The binder, an antibody Fv, covered a highly charged surface on a periplasmic binding protein from Streptomyces, made up of an N-terminal helix and neighbouring loops and helices. All structures and binding outcomes here were computed, and none was measured.

Target sequence: MKTAYRKQIETTTWAPLSGGPSGKFFLGTPLVTGARDVGLRIGAGLPEKEAGFVLKSYEEMDVLKDCDALIYSVQADGKPTPTTQALLDHKLWKGVPAVKAGRAFPSRHFVMANYTFAIATVDEIEGMLKKM

Starting design: VH: DVQLQESGPSLVKPSQTLSLTCSVTGDSVSSNGWSWIRKFPGNRLEYMGFVYSDGDAEYNPSLKSRISITRDTSKNQYYLDLNSVTTEDTATYYCANKNLKYWGQGTLVTVSA VL: DIVLTQSPATLSVTPGNSVSLSCRASQSVKANLHWYQQKSHESPRLLIKYATMQVSGIPSRFSGSGSGTDFTLSINSVETEDFGMYFCQQTYRPPSTFGGGTKLEIK

Predicted complex (target, then binder):
Amino acid sequence: MKTAYRKQIETTTWAPLSGGPSGKFFLGTPLVTGARDVGLRIGAGLPEKEAGFVLKSYEEMDVLKDCDALIYSVQADGKPTPTTQALLDHKLWKGVPAVKAGRAFPSRHFVMANYTFAIATVDEIEGMLKKM
Amino acid sequence: DVQLQESGPSLVKPSQTLSLTCSVTGDSVSSNGWSWIRKFPGNRLEYMGFVYSDGDAEYNPSLKSRISITRDTSKNQYYLDLNSVTTEDTATYYCANKNLKYWGQGTLVTVSA
Amino acid sequence: DIVLTQSPATLSVTPGNSVSLSCRASQSVKANLHWYQQKSHESPRLLIKYATMQVSGIPSRFSGSGSGTDFTLSINSVETEDFGMYFCQQTYRPPSTFGGGTKLEIK
């Protein structure tokens, strides 16, 4: 990542997520992703040393309250899956501070396989940092 | 929860080096970035500098080459050194974390002959 | 350096009334503007980050608005514990700078 974003990367917290089963969403700590390669700090109470994800109910969305930015999955065509779209349409999502501030960003390179989050290319992360 | 506490002398003579310590609990000095801020008489705040999680530092140009921010990861502390002080450096000095959510209590340093 | 100008310098208010505090930047900082409260003999307390974002543990009567150069901190129904100094800070361009503060005092 360019030196121009070094302090922004160091000082902000992020949460990667995706829509889940009815009334729930996945919240993950990426292992091998553009976000990790850039050095993004992961919040929302996720363990920073262990790869994985947790499944959260929509009623637990307050865990996102202190994140400065969010990353959510979209398909290659830029459209969310139906479960992710349901999350994005929910009242509680719209009330999340980062969402209200326009800091919830889509990623086309977001893969959930074998309970591992793979997210965002370095180029996508740079674009997100420019919009902050 | 993260706690920060400043320590050091309350009186420093002009031309000397002002040296302060920030002791951190609840977080590792090596896993985050850390700040020094000061508040002058008259309620003017100045952001002094920042040390990154890898140990590199970034300084307010107004302090030129007088400032140094360092750390000791084994003691979980980071430090402010301000060289060649004058009475204009009299202020309350604060340490704070990377996004200024957690602050120390502040320590008043008076520079006087 | 980006200069932040806060107004008014002092604002007298009766508890229960609402107030707005202004912070104006000498050039655009986008949304990289943060608000702090400092009471006597205390450290600054982060109230609002990135112009509008609520901070966990801060009463909901505090809210922020604005972007670019013109920013407002609003306190809905001021309580007695709200009296003290309020500062804005920009983090858009180094060096980071603070406003001169607004003193909120009892009328």

Numbering runs sequentially along each chain. Binder residues are labelled heavy or light, and all others belong to the target. The parent sequence is the best design at each stage.

## Variant 1

Heavy Asp54Lys replaced a salt-bridge partner of target Arg6, and light Asn32Asp changed a residue that grazed Met132. The variant was predicted to be a far weaker binder than the parent sequence. It had no reliable pose, but a lysine facing Arg6 would plausibly turn attraction into repulsion.

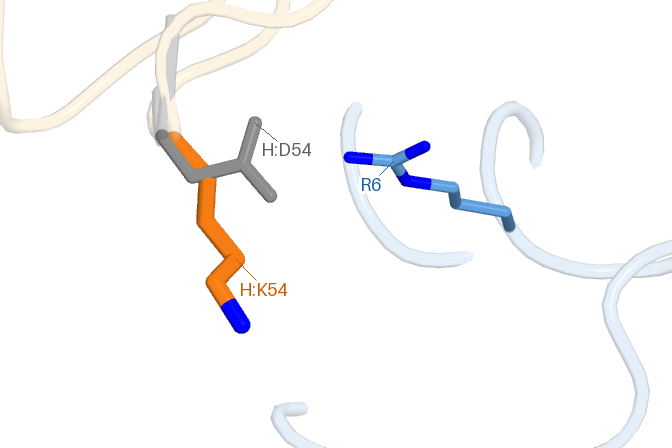
Heavy Asp54Lys near target Arg6, overlaid on the parent's pose, with the old side chain gray, the new one orange and target residues blue. In every panel, a dashed line is a polar contact in that particular model; the discussion ignores those that don't recur across predictions.

## Variant 2

Light Tyr50Trp enlarged a ring lying against target Asp68 and Arg103, while light Thr52Phe altered a marginal contact with Ala101. In the model, the pair reduced affinity. The complex was uncertain, so crowding by the larger side chains is only a guess.

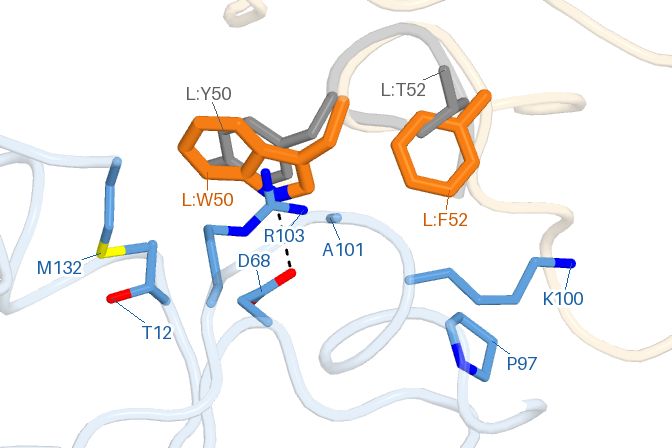
Light Tyr50Trp and Thr52Phe, with target residues including Asp68, Ala101 and Arg103.

## Variant 3

Light Tyr50Ser removed that same ring, and light Ser56Ala changed a residue at the edge of target Asp66. Relative to the parent sequence, predicted binding was much worse. No dependable pose emerged, though serine probably could not cover Asp68 and Arg103 as tyrosine had.

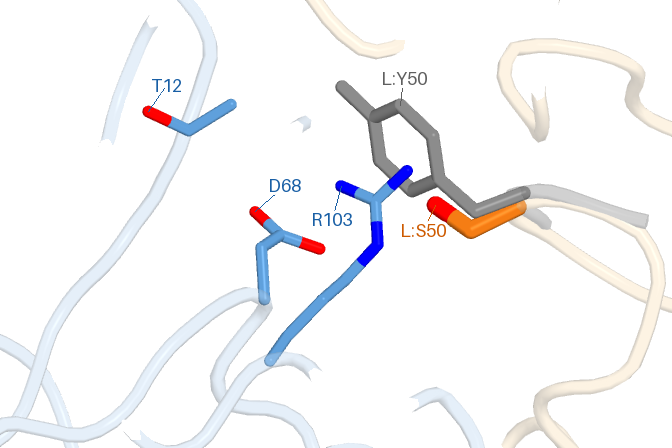
Light Tyr50Ser on the parent's pose, with target Thr12, Asp68 and Arg103.

## Variant 4

Heavy Asn32Glu changed a residue that brushed target Glu10, and heavy Glu58Thr replaced an acid paired with Lys7. For computed binding, the combination was severely detrimental. The pose was unresolved; both the missing salt bridge and a new acid near Glu10 could have contributed.

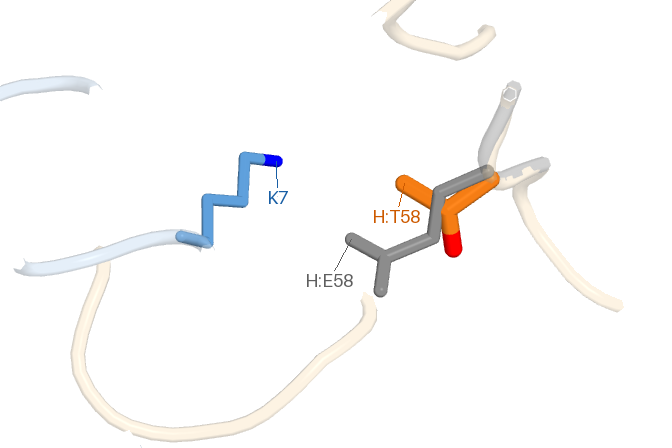
Heavy Glu58Thr on the parent's pose, with target Lys7.

## Variant 5

Heavy Ser53Ala removed a hydroxyl from a residue hydrogen-bonded to target Glu10 and Arg41, and heavy Glu58Asn neutralized the partner of Lys7. With both in place, modelled binding was far weaker than for the parent sequence. No pose could be trusted. Like variant 4, this suggested that Lys7 needed an acid opposite it, though neither isolated that mutation.

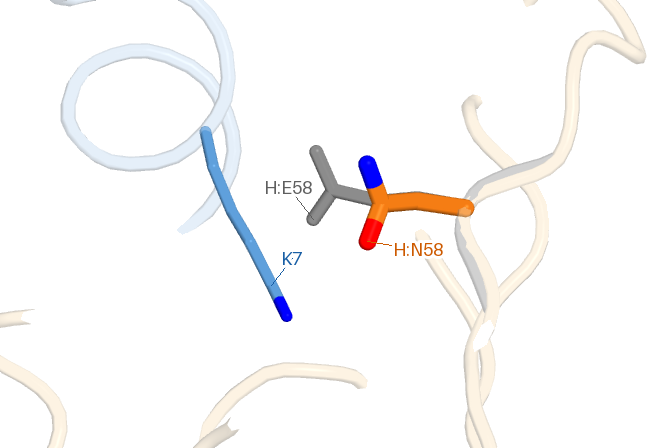
Heavy Glu58Asn on the parent's pose, with target Lys7.

## Variant 6

Heavy Asn32Arg changed the residue bordering target Glu10. Heavy Lys98Asn replaced a lysine that rested on Thr11, close to the like charge of Arg41. Calculations indicated that the pair favored complex formation, and it became the parent sequence.

Heavy Asn98 hydrogen-bonded to the Glu10 backbone, plausibly exchanging repulsion for a well-placed polar contact. However, heavy Arg32 brought its own positive charge near Arg41, so charge relief was at most a partial explanation.

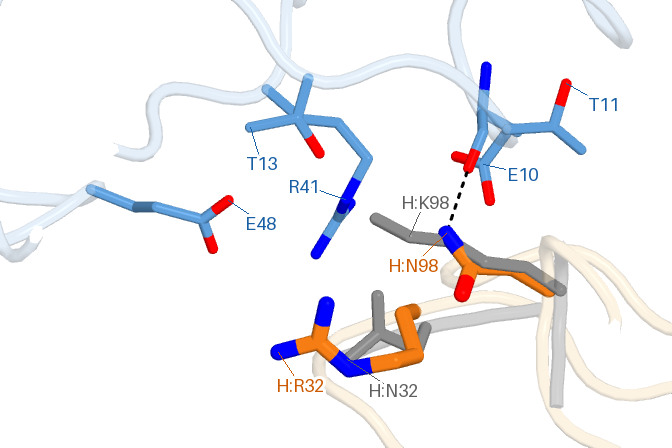
Heavy Lys98Asn and Asn32Arg, with target residues including Glu10, Thr11 and Arg41.

## Variant 7

Heavy Phe50Asn and Tyr52Phe altered rings that together covered target Arg6, Lys7, Glu10 and Thr11. Light Ala31Leu enlarged a residue just reaching Arg103. The variant was predicted to be much the weaker binder. It lacked a credible pose, and lost packing at heavy 50 was one possible cause among three.

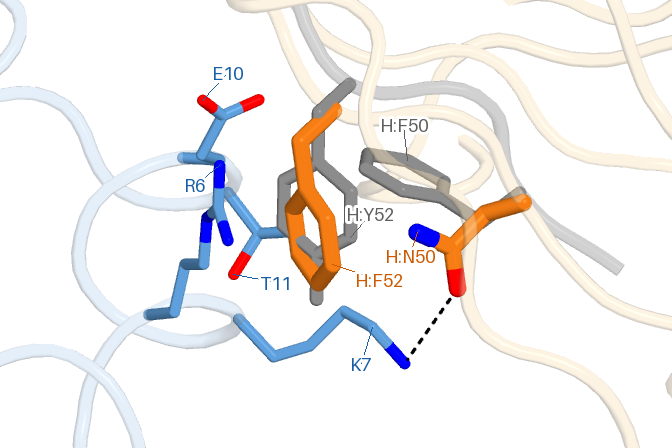
Heavy Tyr52Phe and Phe50Asn, with target Arg6, Lys7, Glu10 and Thr11.

## Variant 8

Heavy Glu58Asp shortened the acid paired with target Lys7, light Ala31Thr changed the residue skimming Arg103, and light Pro94Asp replaced one with no steady contact. Together they enhanced modelled affinity, and all three were carried forward.

Heavy Asp58 kept the salt bridge and also packed against Lys7, light Asp94 formed a second bridge to it, and light Thr31 hydrogen-bonded to Arg103. Flanking the lysine with two acids probably helped, although no mutation was tested alone.

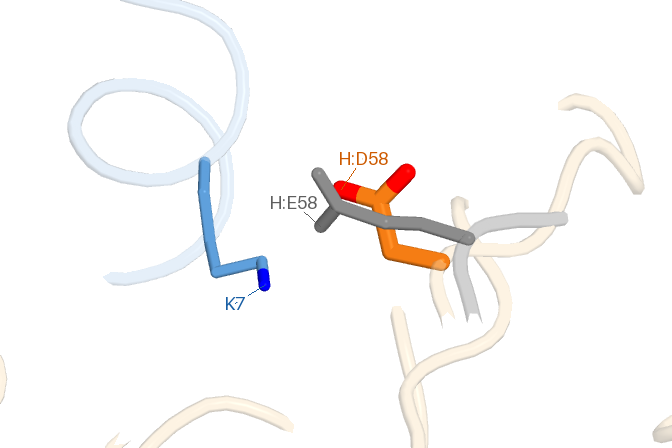
Heavy Glu58Asp, with target Lys7.

## Variant 9

Light Lys30Asp and Thr31Glu replaced residues hydrogen-bonded to the target's Lys130 backbone and Arg103, respectively. Light Asp94Arg reversed a charge paired with Lys7. Relative to the parent sequence, the variant was expected to bind far worse. Its placement was uncertain, but arginine would likely repel Lys7, and aspartate could not donate lysine's hydrogen bond.

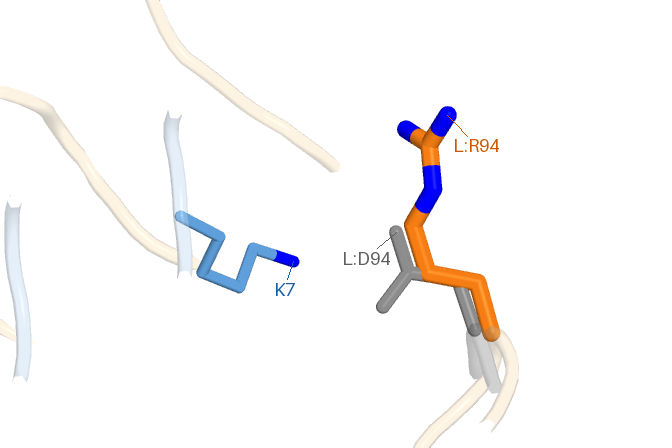
Light Asp94Arg on the parent's pose, with target Lys7.

## Variant 10

Light Thr31Trp replaced the hydrogen-bond partner of target Arg103, and light Asn32Trp enlarged the residue grazing Met132. The pair was detrimental to predicted binding.

Light Trp31 packed on Met132 and made a backbone hydrogen bond with it, while light Trp32 lay against Gln8, Thr12, Leu129 and Met132. Neighbouring residues gained contacts too, but the Arg103 bond and the packing of heavy Asp56 on Arg6 disappeared. The added contacts did not explain the outcome; burying more surface was apparently not enough.

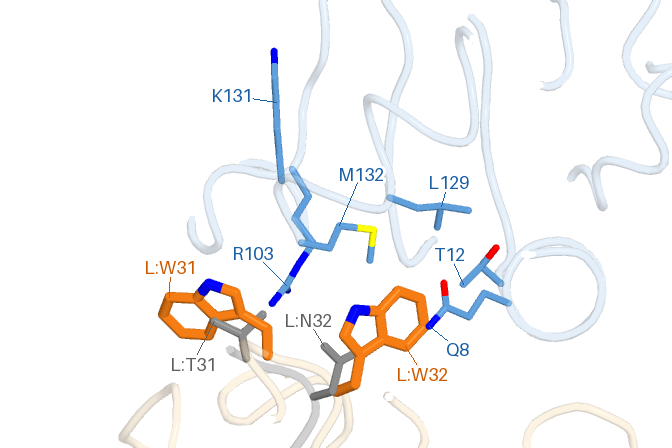
Light Asn32Trp and Thr31Trp, with target residues including Gln8, Thr12, Arg103, Leu129 and Met132.

## Variant 11

Heavy Arg32Tyr removed the charge near target Arg41, heavy Asn98Pro replaced the residue bonded to the Glu10 backbone, and light Tyr50Thr shrank the ring over Asp68 and Arg103. With these in place, computed binding was weaker than for the parent sequence.

Heavy Tyr32 packed on Arg41, heavy Pro98 on Thr11 and light Thr50 on Arg103, which also gained a hydrogen bond from light Asn32. Losing the Glu10 bond and the cover over Asp68 may have outweighed these. Heavy Asp56 also stopped packing on Arg6.

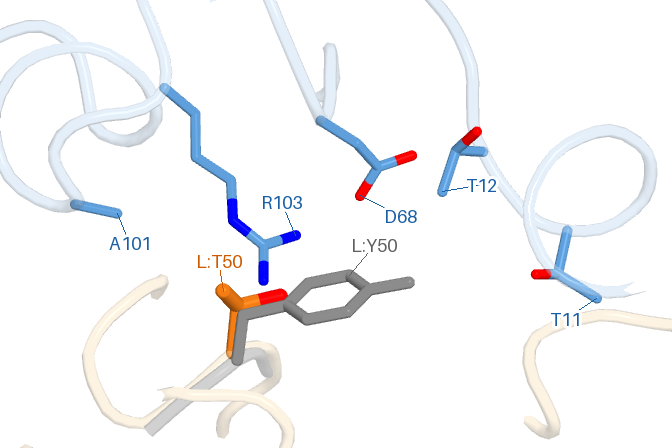
Light Tyr50Thr, with target residues including Asp68 and Arg103.

## Variant 12

Heavy Phe50Glu and Asn98Glu replaced the ring over target Lys7, Glu10 and Thr11 and the partner of the Glu10 backbone. Light Lys49Arg changed a residue that bonded to the Asp66 backbone and bridged to Asp68. Calculations indicated that the set strongly disfavored complex formation. No convincing pose was found, but two new acids around Glu10 would probably be repelled.

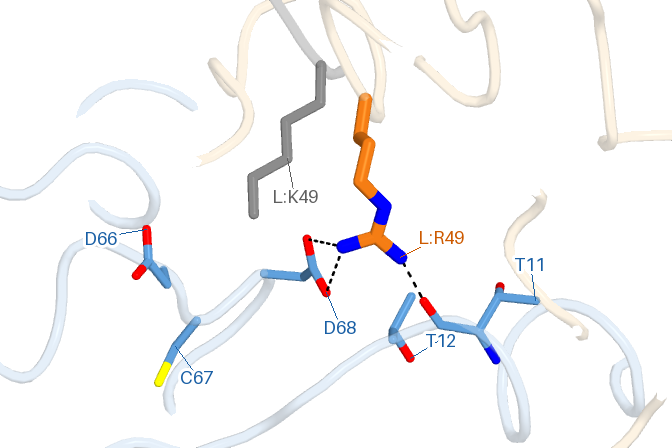
Light Lys49Arg, with target residues including Asp66, Cys67 and Asp68.

## Variant 13

Heavy Phe50Met replaced the same ring, and light Lys30Gln changed the partner of the target's Lys130 backbone. Light Ser56Tyr replaced a serine that now touched Lys65 and hydrogen-bonded to Asp66. The variant was modelled as a weaker binder than the parent sequence.

Heavy Met50 still covered Lys7, Glu10 and Thr11, but light Gln30 only brushed Met132, and light Tyr56 kept just the Lys65 contact. The lost hydrogen bonds offered a likely explanation.

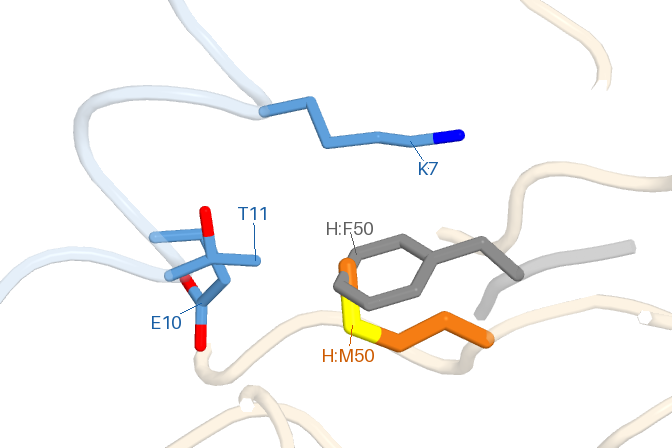
Heavy Phe50Met, with target Lys7, Glu10 and Thr11.

## Variant 14

Heavy Tyr52Val removed the ring lying across target Arg6, Lys7 and Glu10, and light Asn32Tyr enlarged the residue beside Met132. The pair greatly reduced predicted affinity. There was no firm pose to inspect, though valine was probably too short to span those long side chains.

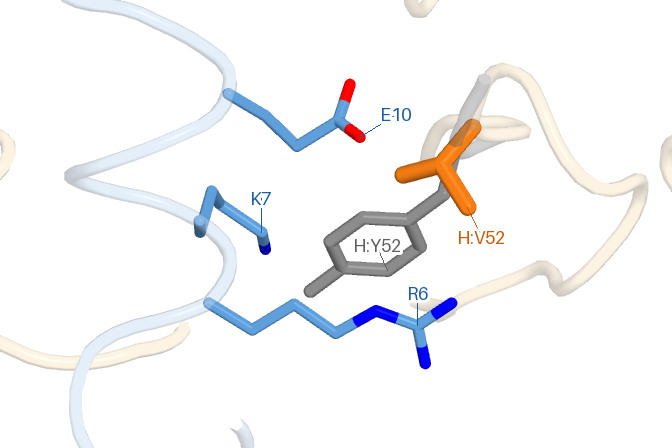
Heavy Tyr52Val on the parent's pose, with target Arg6, Lys7 and Glu10.

## Variant 15

Heavy Asp54Glu lengthened the acid paired with target Arg6, and light Tyr92Gln changed a residue with no steady contact. The variant was expected to bind better than the parent sequence and replaced it.

Heavy Glu54 kept the salt bridge but came near the like charge of Glu10, and heavy Asp56 no longer packed on Arg6. Light Gln92 made no lasting contact. These contacts did not account for the gain.

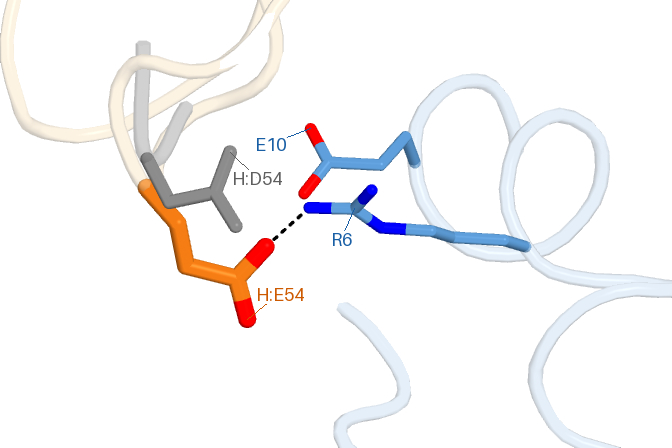
Heavy Asp54Glu, with target Arg6 and Glu10.

## Variant 16

Heavy Arg32Tyr changed a residue now only skirting target Glu10 and Arg41. Heavy Tyr52His and light Tyr50Asp replaced the rings over Arg6, Lys7 and Glu10 and over Asp68 and Arg103, respectively. The set was highly detrimental to computed binding. The pose was unreliable, but reduced packing and an acid facing Asp68 were plausible causes.

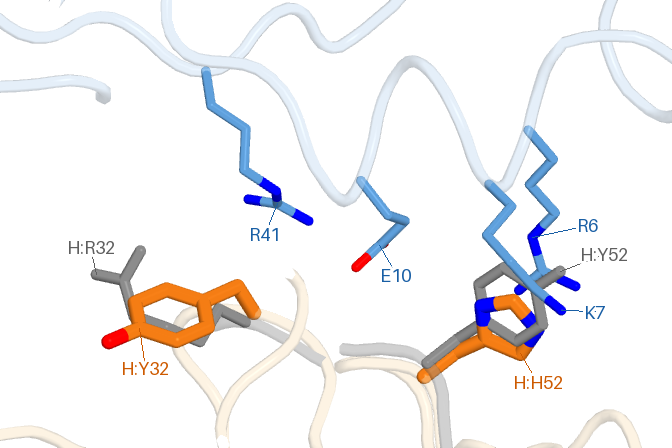
Heavy Tyr52His and Arg32Tyr on the parent's pose, with target Arg6, Lys7, Glu10 and Arg41.

## What the predictions favored

Variant 15 was the best design, with a confidently modelled interface and far better predicted binding than the start. It carried heavy Asn32Arg, Asp54Glu, Glu58Asp and Lys98Asn, and light Ala31Thr, Tyr92Gln and Pro94Asp.

Final design: VH: DVQLQESGPSLVKPSQTLSLTCSVTGDSVSSRGWSWIRKFPGNRLEYMGFVYSEGDADYNPSLKSRISITRDTSKNQYYLDLNSVTTEDTATYYCANNNLKYWGQGTLVTVSA VL: DIVLTQSPATLSVTPGNSVSLSCRASQSVKTNLHWYQQKSHESPRLLIKYATMQVSGIPSRFSGSGSGTDFTLSINSVETEDFGMYFCQQTQRDPSTFGGGTKLEIK

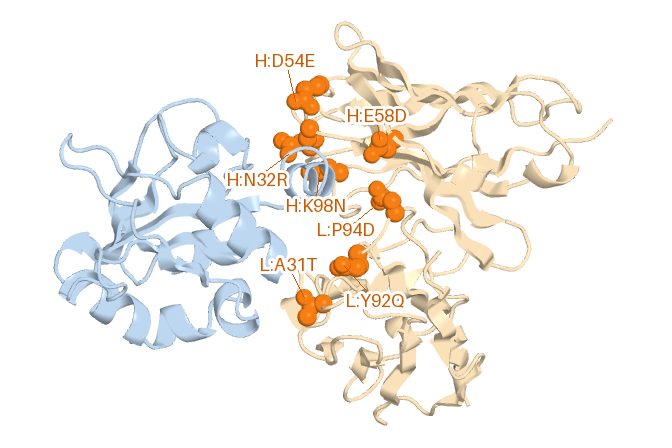
The final complex, with the target pale blue, the binder pale orange and side chains that differ from the start as orange spheres.

Every variant combined mutations, so preferences at single positions remain inferences. On the target's N-terminal helix, the predictions favored acids at heavy 54 and 56 for Arg6, and at heavy 58 and light 94 for Lys7. They also favored heavy Phe50 and Tyr52 lying across the helix, with small polar residues, heavy Ser53 and Asn98, hydrogen-bonding to Glu10.

Around target Asp66, Asp68 and Arg103, the favored design kept light Tyr50 and Met53 for packing, light Lys49 for its salt bridge and light Ser56 for its hydrogen bond. Light Lys30 bonded to the Lys130 backbone. Every variant that replaced heavy Phe50, heavy Tyr52 or light Tyr50 fared worse. The predictions also argued against neutralizing or reversing the acids facing Arg6 and Lys7, adding acids at heavy 32, 50 or 98 beside Glu10, and placing bulky side chains at light 31 and 32.